# Designing a nanobody for an acidic site on an immunoglobulin domain

A surface that mixes carboxylates with exposed strands and nonpolar side chains poses a chemical problem. Charged groups and backbone amides are well served by water, so a binder that buries them must supply partners in the right geometry while also fitting the greasy parts.

The target here, an immunoglobulin domain-containing protein from a placental mammal, offered such a surface to a nanobody. All structures and outcomes below were computed, and none was tested in the laboratory.

Target sequence: MVSAVLSLLCLGLCLGSEDEMKNEKLPKPHLRALPGSEIERHSNVTFQCQSEVQNATFMLGKLQDSGYKQEQNTVGQHAEFLLVDLDPEDAGQYFCAYRTMASHEWSEKSDHLQLTVTDNLDGGRGSPPAKK

Starting nanobody: QVQLAESGGGLVQAGGSLRLSCAASGRTDSLFYMGWFRQAPGKERDFVAGISVGSGSTYYADSVKGRFTITRDNYKNTLYLQMDSLKPEDTAVYYCKGSYIDSRRGITLKVWGQGTLVTVSS

Co-folded model of the target and the binder:
């Protein structure tokens, strides 16, 4: 994708570029959580948002909390967002998206990823201030 | 960086009221969550109440619902906890907590205040 776009831009006569742009939407990125999406209280989680494009601005958002939004410019094809010392209020559904300098618009959101924060042992509470 | 400073603690009779304040300073525009926690002697720090800075949604521990009210003054960046119908079991050091974003590093971080003592006598 990136290589084809660059090639088309090189000529200025890249008739195919308009056809690609007409049908092309930025593919949604892939969001994953390391070491996983069920994390004990007071532990850390890293969200990785991976795209097919380079030099993108990535965002991490939280569903039902529009005030939670992080952005990160990157040279590579992914961004990492570290959340430290997790507590139940960090639980919820997360998503990411990206934009390039060419698009100016955000890609489609990734599939949502549910973060669960468990209390001490193996029993997840997610209670206060858990989303409800 | 964000710093938090609590005030308003003290001695009060059972059934009485207190209002705690938590003033946030520094890069307060990066805060997205604030809350109150408490720690009684010999116990773990327990959640009391919280508020999402963006949405204004509030959350309460079951033990304080109906008695405590959390509010935030967005202009002053000050979090409040109105505590009514206080019980001896509410005796604890109350801590303010903030969650904020360091966008340059892509890190969500947390900050605590130093605590303010609330003593409820019978």

Residues are numbered sequentially along each chain, without an antibody numbering scheme. Every edit was made in the binder and compared with the best design so far.

## 1. K110->R

The binder's K110, in CDR3, formed salt bridges with target D87 and D90 and a hydrogen bond to the backbone of D85. Arginine left predicted binding about the same, and lysine stayed. The variant could not be placed reliably, so whether arginine made the same contacts was unknown.

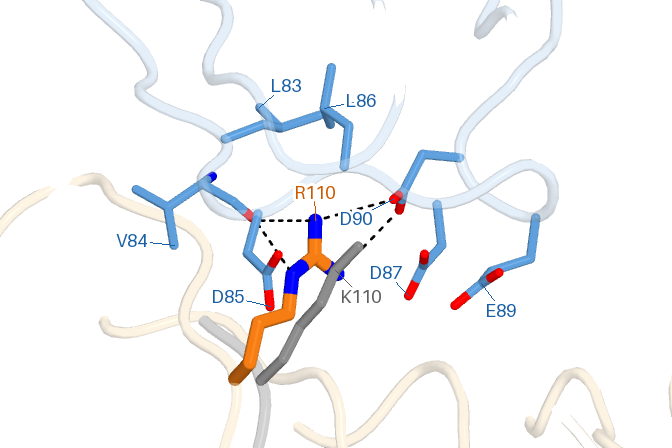
K110->R near target D85, D87 and D90, with the old side chain gray, the new one orange and target residues blue. Throughout, dashed lines are the polar contacts of just the one model drawn; the text goes by what most predictions agree on, which may be fewer bonds.

## 2. I101->Y

I101, also in CDR3, rested against target Y68 and Q70. With tyrosine the modelled interaction got weaker, and the edit was dropped. No dependable binding geometry emerged; a large ring may have fitted poorly where a compact branched chain had sat.

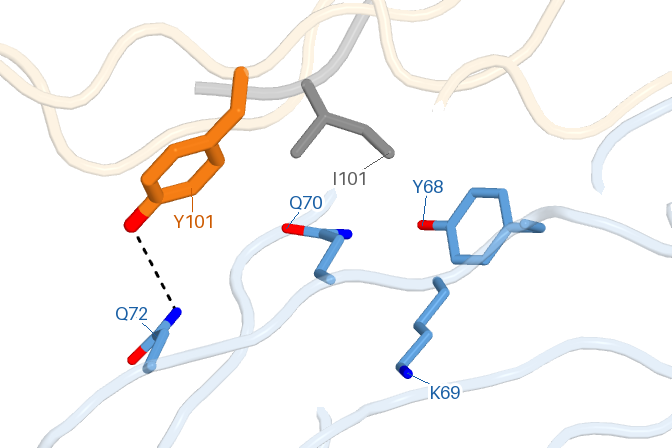
I101->Y beside target Y68, K69, Q70 and Q72.

## 3. S52->I

The hydroxyl of S52, in CDR2, hydrogen-bonded to target D65. The isoleucine variant was predicted to bind worse and was discarded. Its placement was uncertain, but isoleucine has no side-chain donor and plausibly left the carboxylate without a partner.

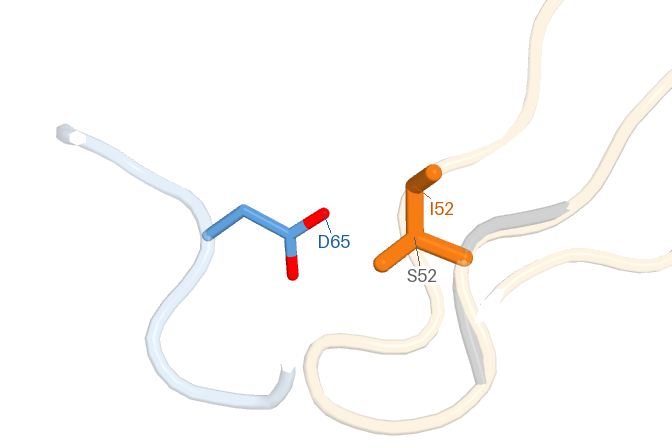
S52->I near target D65, with the variant laid onto the earlier design's pose.

## 4. Y33->R

Y33, in CDR1, lay against target E89. Arginine made the modelled interaction far stronger, and this became the best design so far. R33 still lay along E89 and now formed salt bridges with target D65, E89 and D90. Its long chain and broad guanidinium group probably suited the acidic cluster well enough to outweigh the nearby positive charge of target K62.

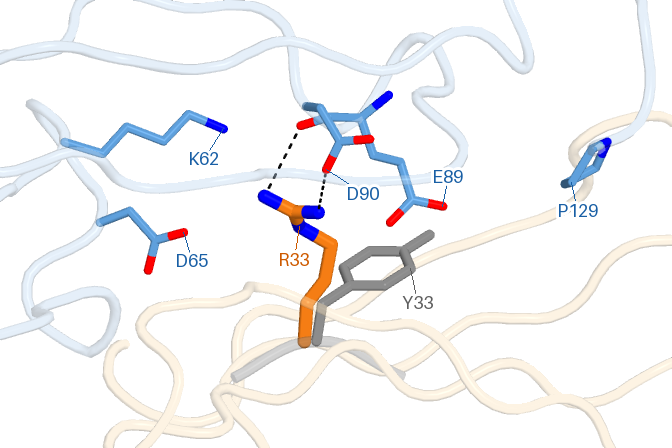
Y33->R among target K62, D65, E89 and D90.

## 5. G54->H

G54, in CDR2, had no consistent contact with the target. Predicted binding was essentially unchanged with histidine, so glycine remained. The new ring leaned on target G67, a contact that apparently added little.

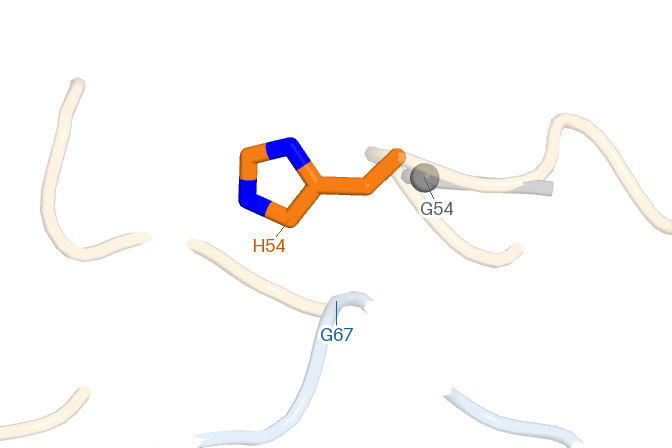
G54->H beside target G67.

## 6. I101->P

The binder's I101 still lay against target Y68 and Q70. Proline there was predicted to bind far worse and was rejected. The complex had no reliable arrangement. Proline removes a backbone NH and restricts the chain, so it may have distorted CDR3 as well as giving up isoleucine's fit.

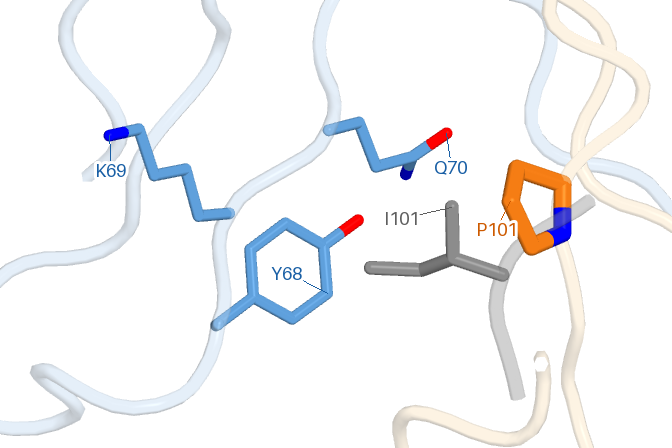
I101->P beside target Y68, K69 and Q70.

## 7. Y59->P

In the best design so far, Y59 of CDR2 touched target E89 and hydrogen-bonded to it. With proline the modelled interaction got stronger, and the edit was carried forward. P59 only grazed E89, so the contacts did not explain the gain. A change in local backbone shape was one possibility.

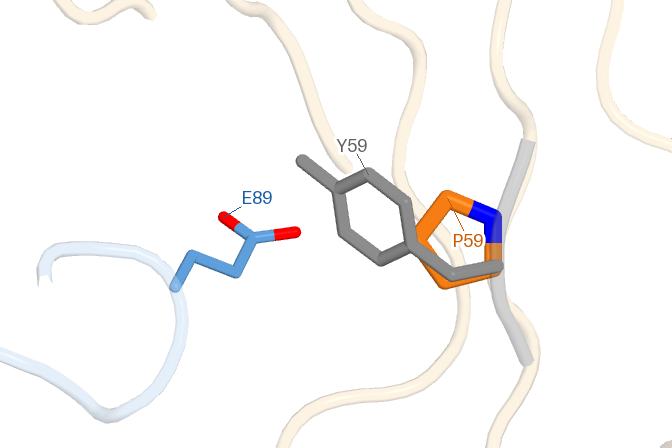
Y59->P near target E89.

## 8. R33->L

The binder's R33 now bridged to target D65 and D90 and lay along E89, close to K62. Leucine weakened the modelled interaction greatly, and arginine stayed. The variant found no convincing position on the target. A nonpolar side chain presumably offered the carboxylates nothing in exchange for their water.

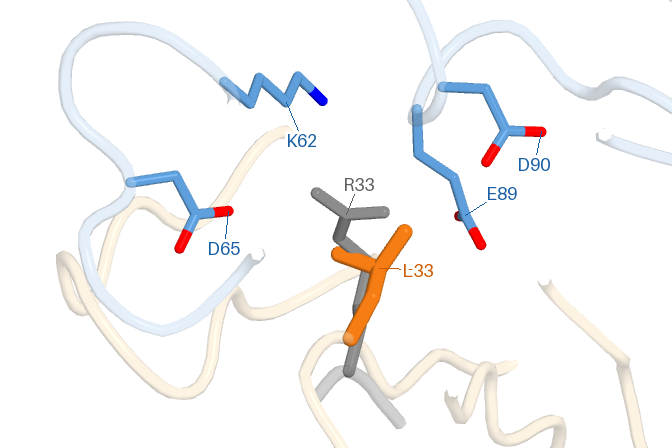
R33->L among target K62, D65, E89 and D90.

## 9. S103->D

S103, in CDR3, made only glancing contact with target E71. The aspartate variant was predicted to bind worse and was set aside. D103 brushed target Q70 and E71, and bringing a negative charge near that glutamate was the likely cost.

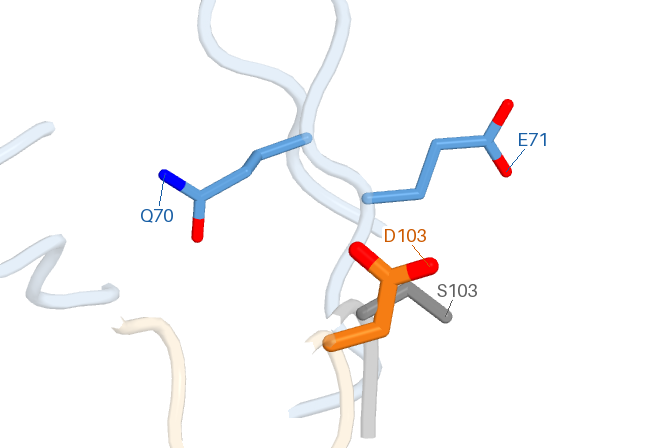
S103->D near target Q70 and E71.

## 10. I101->H

Histidine replaced the binder's I101 at its contact with target Y68 and Q70. The modelled interaction got weaker, so isoleucine was kept. H101 touched the same residues. Elsewhere, binder T108 lost its packing against Y68, while R33 gained a salt bridge with target E89. Together with tyrosine and proline, this suggested that the position preferred a branched aliphatic shape to a ring.

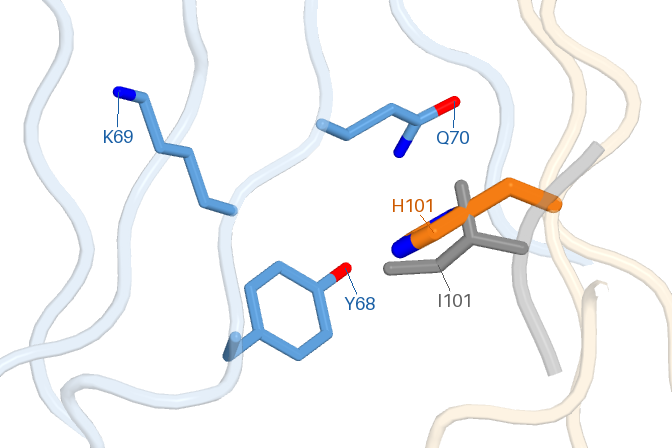
I101->H beside target Y68, K69 and Q70.

## 11. K97->Y

K97, at the base of CDR3, formed salt bridges with target D87 and E89. The tyrosine variant was predicted to bind far worse and went no further. Y97 scarcely reached E89. Binder R45 gained a hydrogen bond to target H42 and a salt bridge with D85, but these apparently could not replace a cation within the acidic cluster.

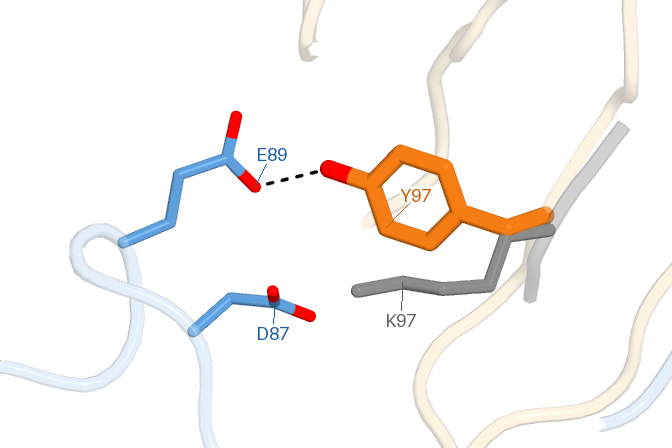
K97->Y near target D87 and E89.

## 12. R33->A

Alanine cut back the binder's R33, which had paired with target D65 and D90 and lain along E89. The modelled interaction got far weaker, and the edit was dropped. No trustworthy complex was obtained. Since both alanine and the bulkier leucine fared badly, the lost charge and hydrogen bonding seemed a likelier cause than size alone.

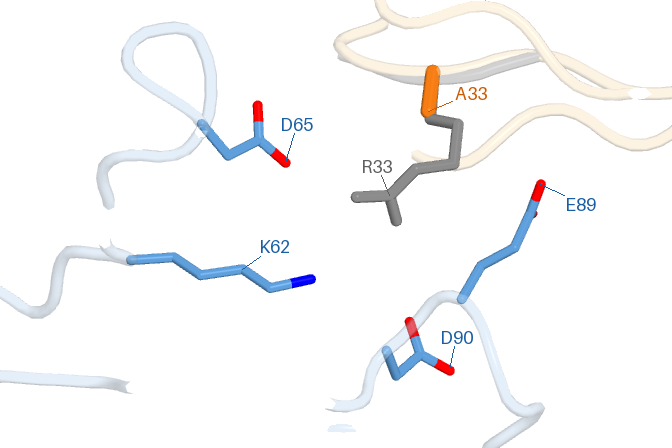
R33->A near target K62, D65, E89 and D90, with the variant laid onto the earlier design's pose.

## 13. K110->I

The binder's K110 lay against target D85, hydrogen-bonded to its backbone and bridged to D87 and D90. With isoleucine the design was predicted to bind far worse, so lysine remained. The binding geometry was unresolved. Unlike lysine and arginine, isoleucine has no polar group, which probably made it a poor neighbor for these acids and the exposed backbone.

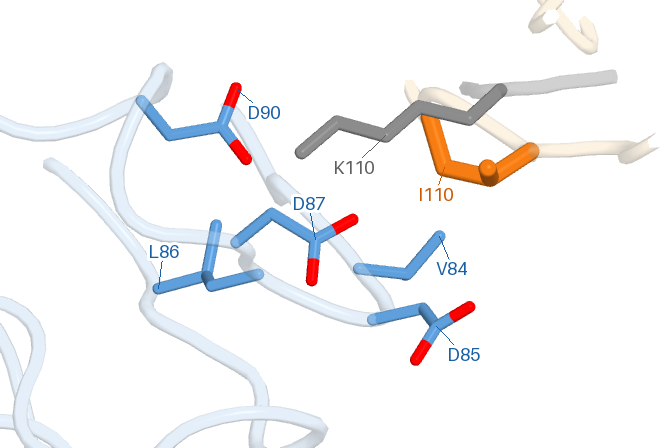
K110->I near target D85, D87 and D90.

## 14. R33->K

This step put lysine in place of the binder's R33, the partner of target D65, E89 and D90. The modelled interaction got weaker, though less so than with leucine or alanine, and arginine was retained. K33 still lay along E89 near K62 and bridged to D90, but not to D65. Charge seemed to supply part of the benefit, and arginine's reach and spread of donors the rest.

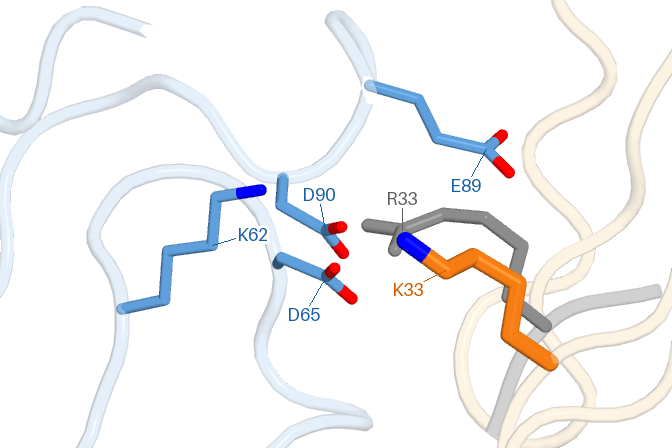
R33->K among target K62, D65, E89 and D90.

## 15. T108->Q + L109->D

In CDR3, T108 paired through its backbone with target L82 and V84, hydrogen-bonded to Y68 and Q70, and touched Y68 and L83. Its neighbor L109 only skimmed V84. The doubly edited design was predicted to bind better and became the best design so far.

Q108 kept threonine's contacts and added a hydrogen bond to target D90, while D109 settled against V84. Meanwhile, binder K110 lost its salt bridge with D90, and I101 lost contact with Y68. Glutamine's longer reach may have helped, but neither edit was tried alone, so neither could take the credit.

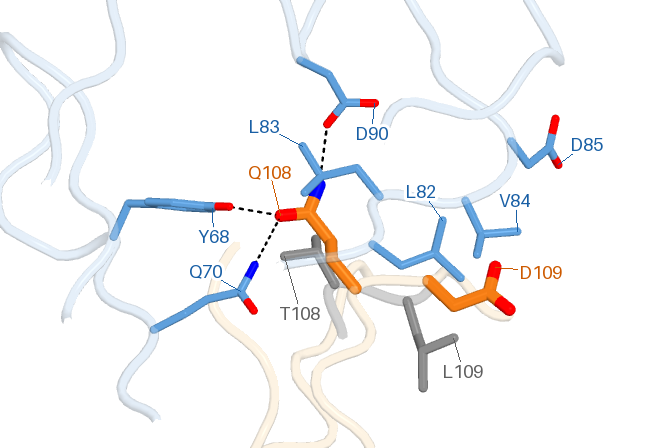
T108->Q + L109->D near target Y68, Q70, L82, L83, V84 and D90.

## 16. R33->Y + G106->L

The binder's R33 bridged to target D65 and D90, lay along E89 and hydrogen-bonded to its backbone. G106, in CDR3, made a backbone hydrogen bond with target L82. Together the edits left the modelled interaction about as strong as before, and neither was kept.

The binder shifted on the target. Y33 retained only the packing against E89, while L106 kept the backbone bond and nestled against target Q72, E80 and F81. Binder K110 regained its bridge to D90 but no longer lay against D85. Leucine's new packing may have offset the loss of arginine, although the paired edits and the shift left this uncertain.

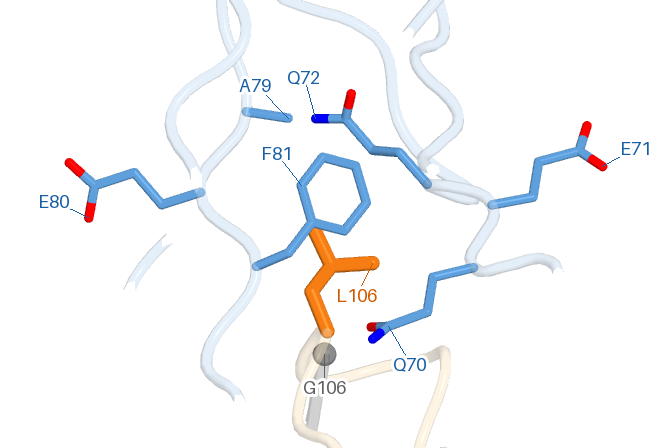
G106->L near target Q72, E80 and F81.

## 17. K110->N

By now the binder's K110 touched target D85, hydrogen-bonded to its backbone and bridged to D87, but no longer to D90. The asparagine variant was predicted to bind better and was carried forward. N110 kept only the hydrogen bond to the D85 backbone, and binder R33 lost its bridge to target D65.

These losses did not explain the gain. Read alongside arginine and isoleucine, the result suggested that this position needed a polar donor, with charge dispensable at least once Q108 was serving D90.

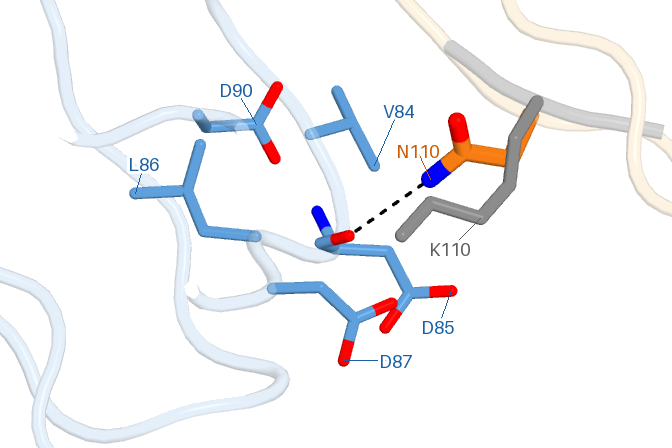
K110->N near target D85, D87 and D90.

## The final design

The best design overall carried Y33->R + Y59->P + T108->Q + L109->D + K110->N. It was predicted to bind far better than the starting nanobody, with a confidently modelled interface.

Final nanobody: QVQLAESGGGLVQAGGSLRLSCAASGRTDSLFRMGWFRQAPGKERDFVAGISVGSGSTPYADSVKGRFTITRDNYKNTLYLQMDSLKPEDTAVYYCKGSYIDSRRGIQDNVWGQGTLVTVSS

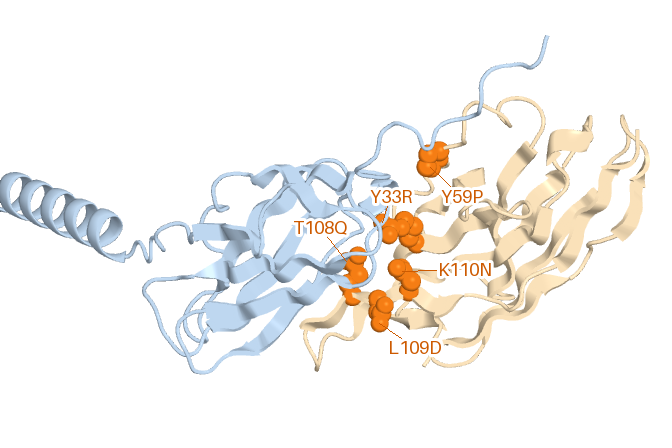
The whole final complex, with the target pale blue, the binder pale orange and side chains that differ from the start as orange spheres.

## What this target wants from a binder

The predictions favored well-placed cations at the acidic cluster: arginine at binder position 33, facing target E89 and D90, and lysine at 97, facing D87. Position 110 favored a polar donor to the D85 backbone, with neutral asparagine preferred in the final setting.

They also favored CDR3 lying along the target's strand, with the backbone of binder residues 106 and 108 bonded to L82 and V84. Q108 reached target Y68, Q70 and D90, while I107 and D109 lay against L82 and V84, although Q108 and D109 were only ever introduced together. Isoleucine was the preferred side chain at 101, against target Q70, and proline at 59 helped for unclear reasons. Binder F32 against target Y68, F37 against D87, and E44 and R45 bonded to H42 and R41 completed the interface, untested by edits.

The predictions disfavored leucine or alanine at binder position 33, isoleucine at 52 or 110, tyrosine at 97, rings at 101, and a negative charge at 103 near target E71.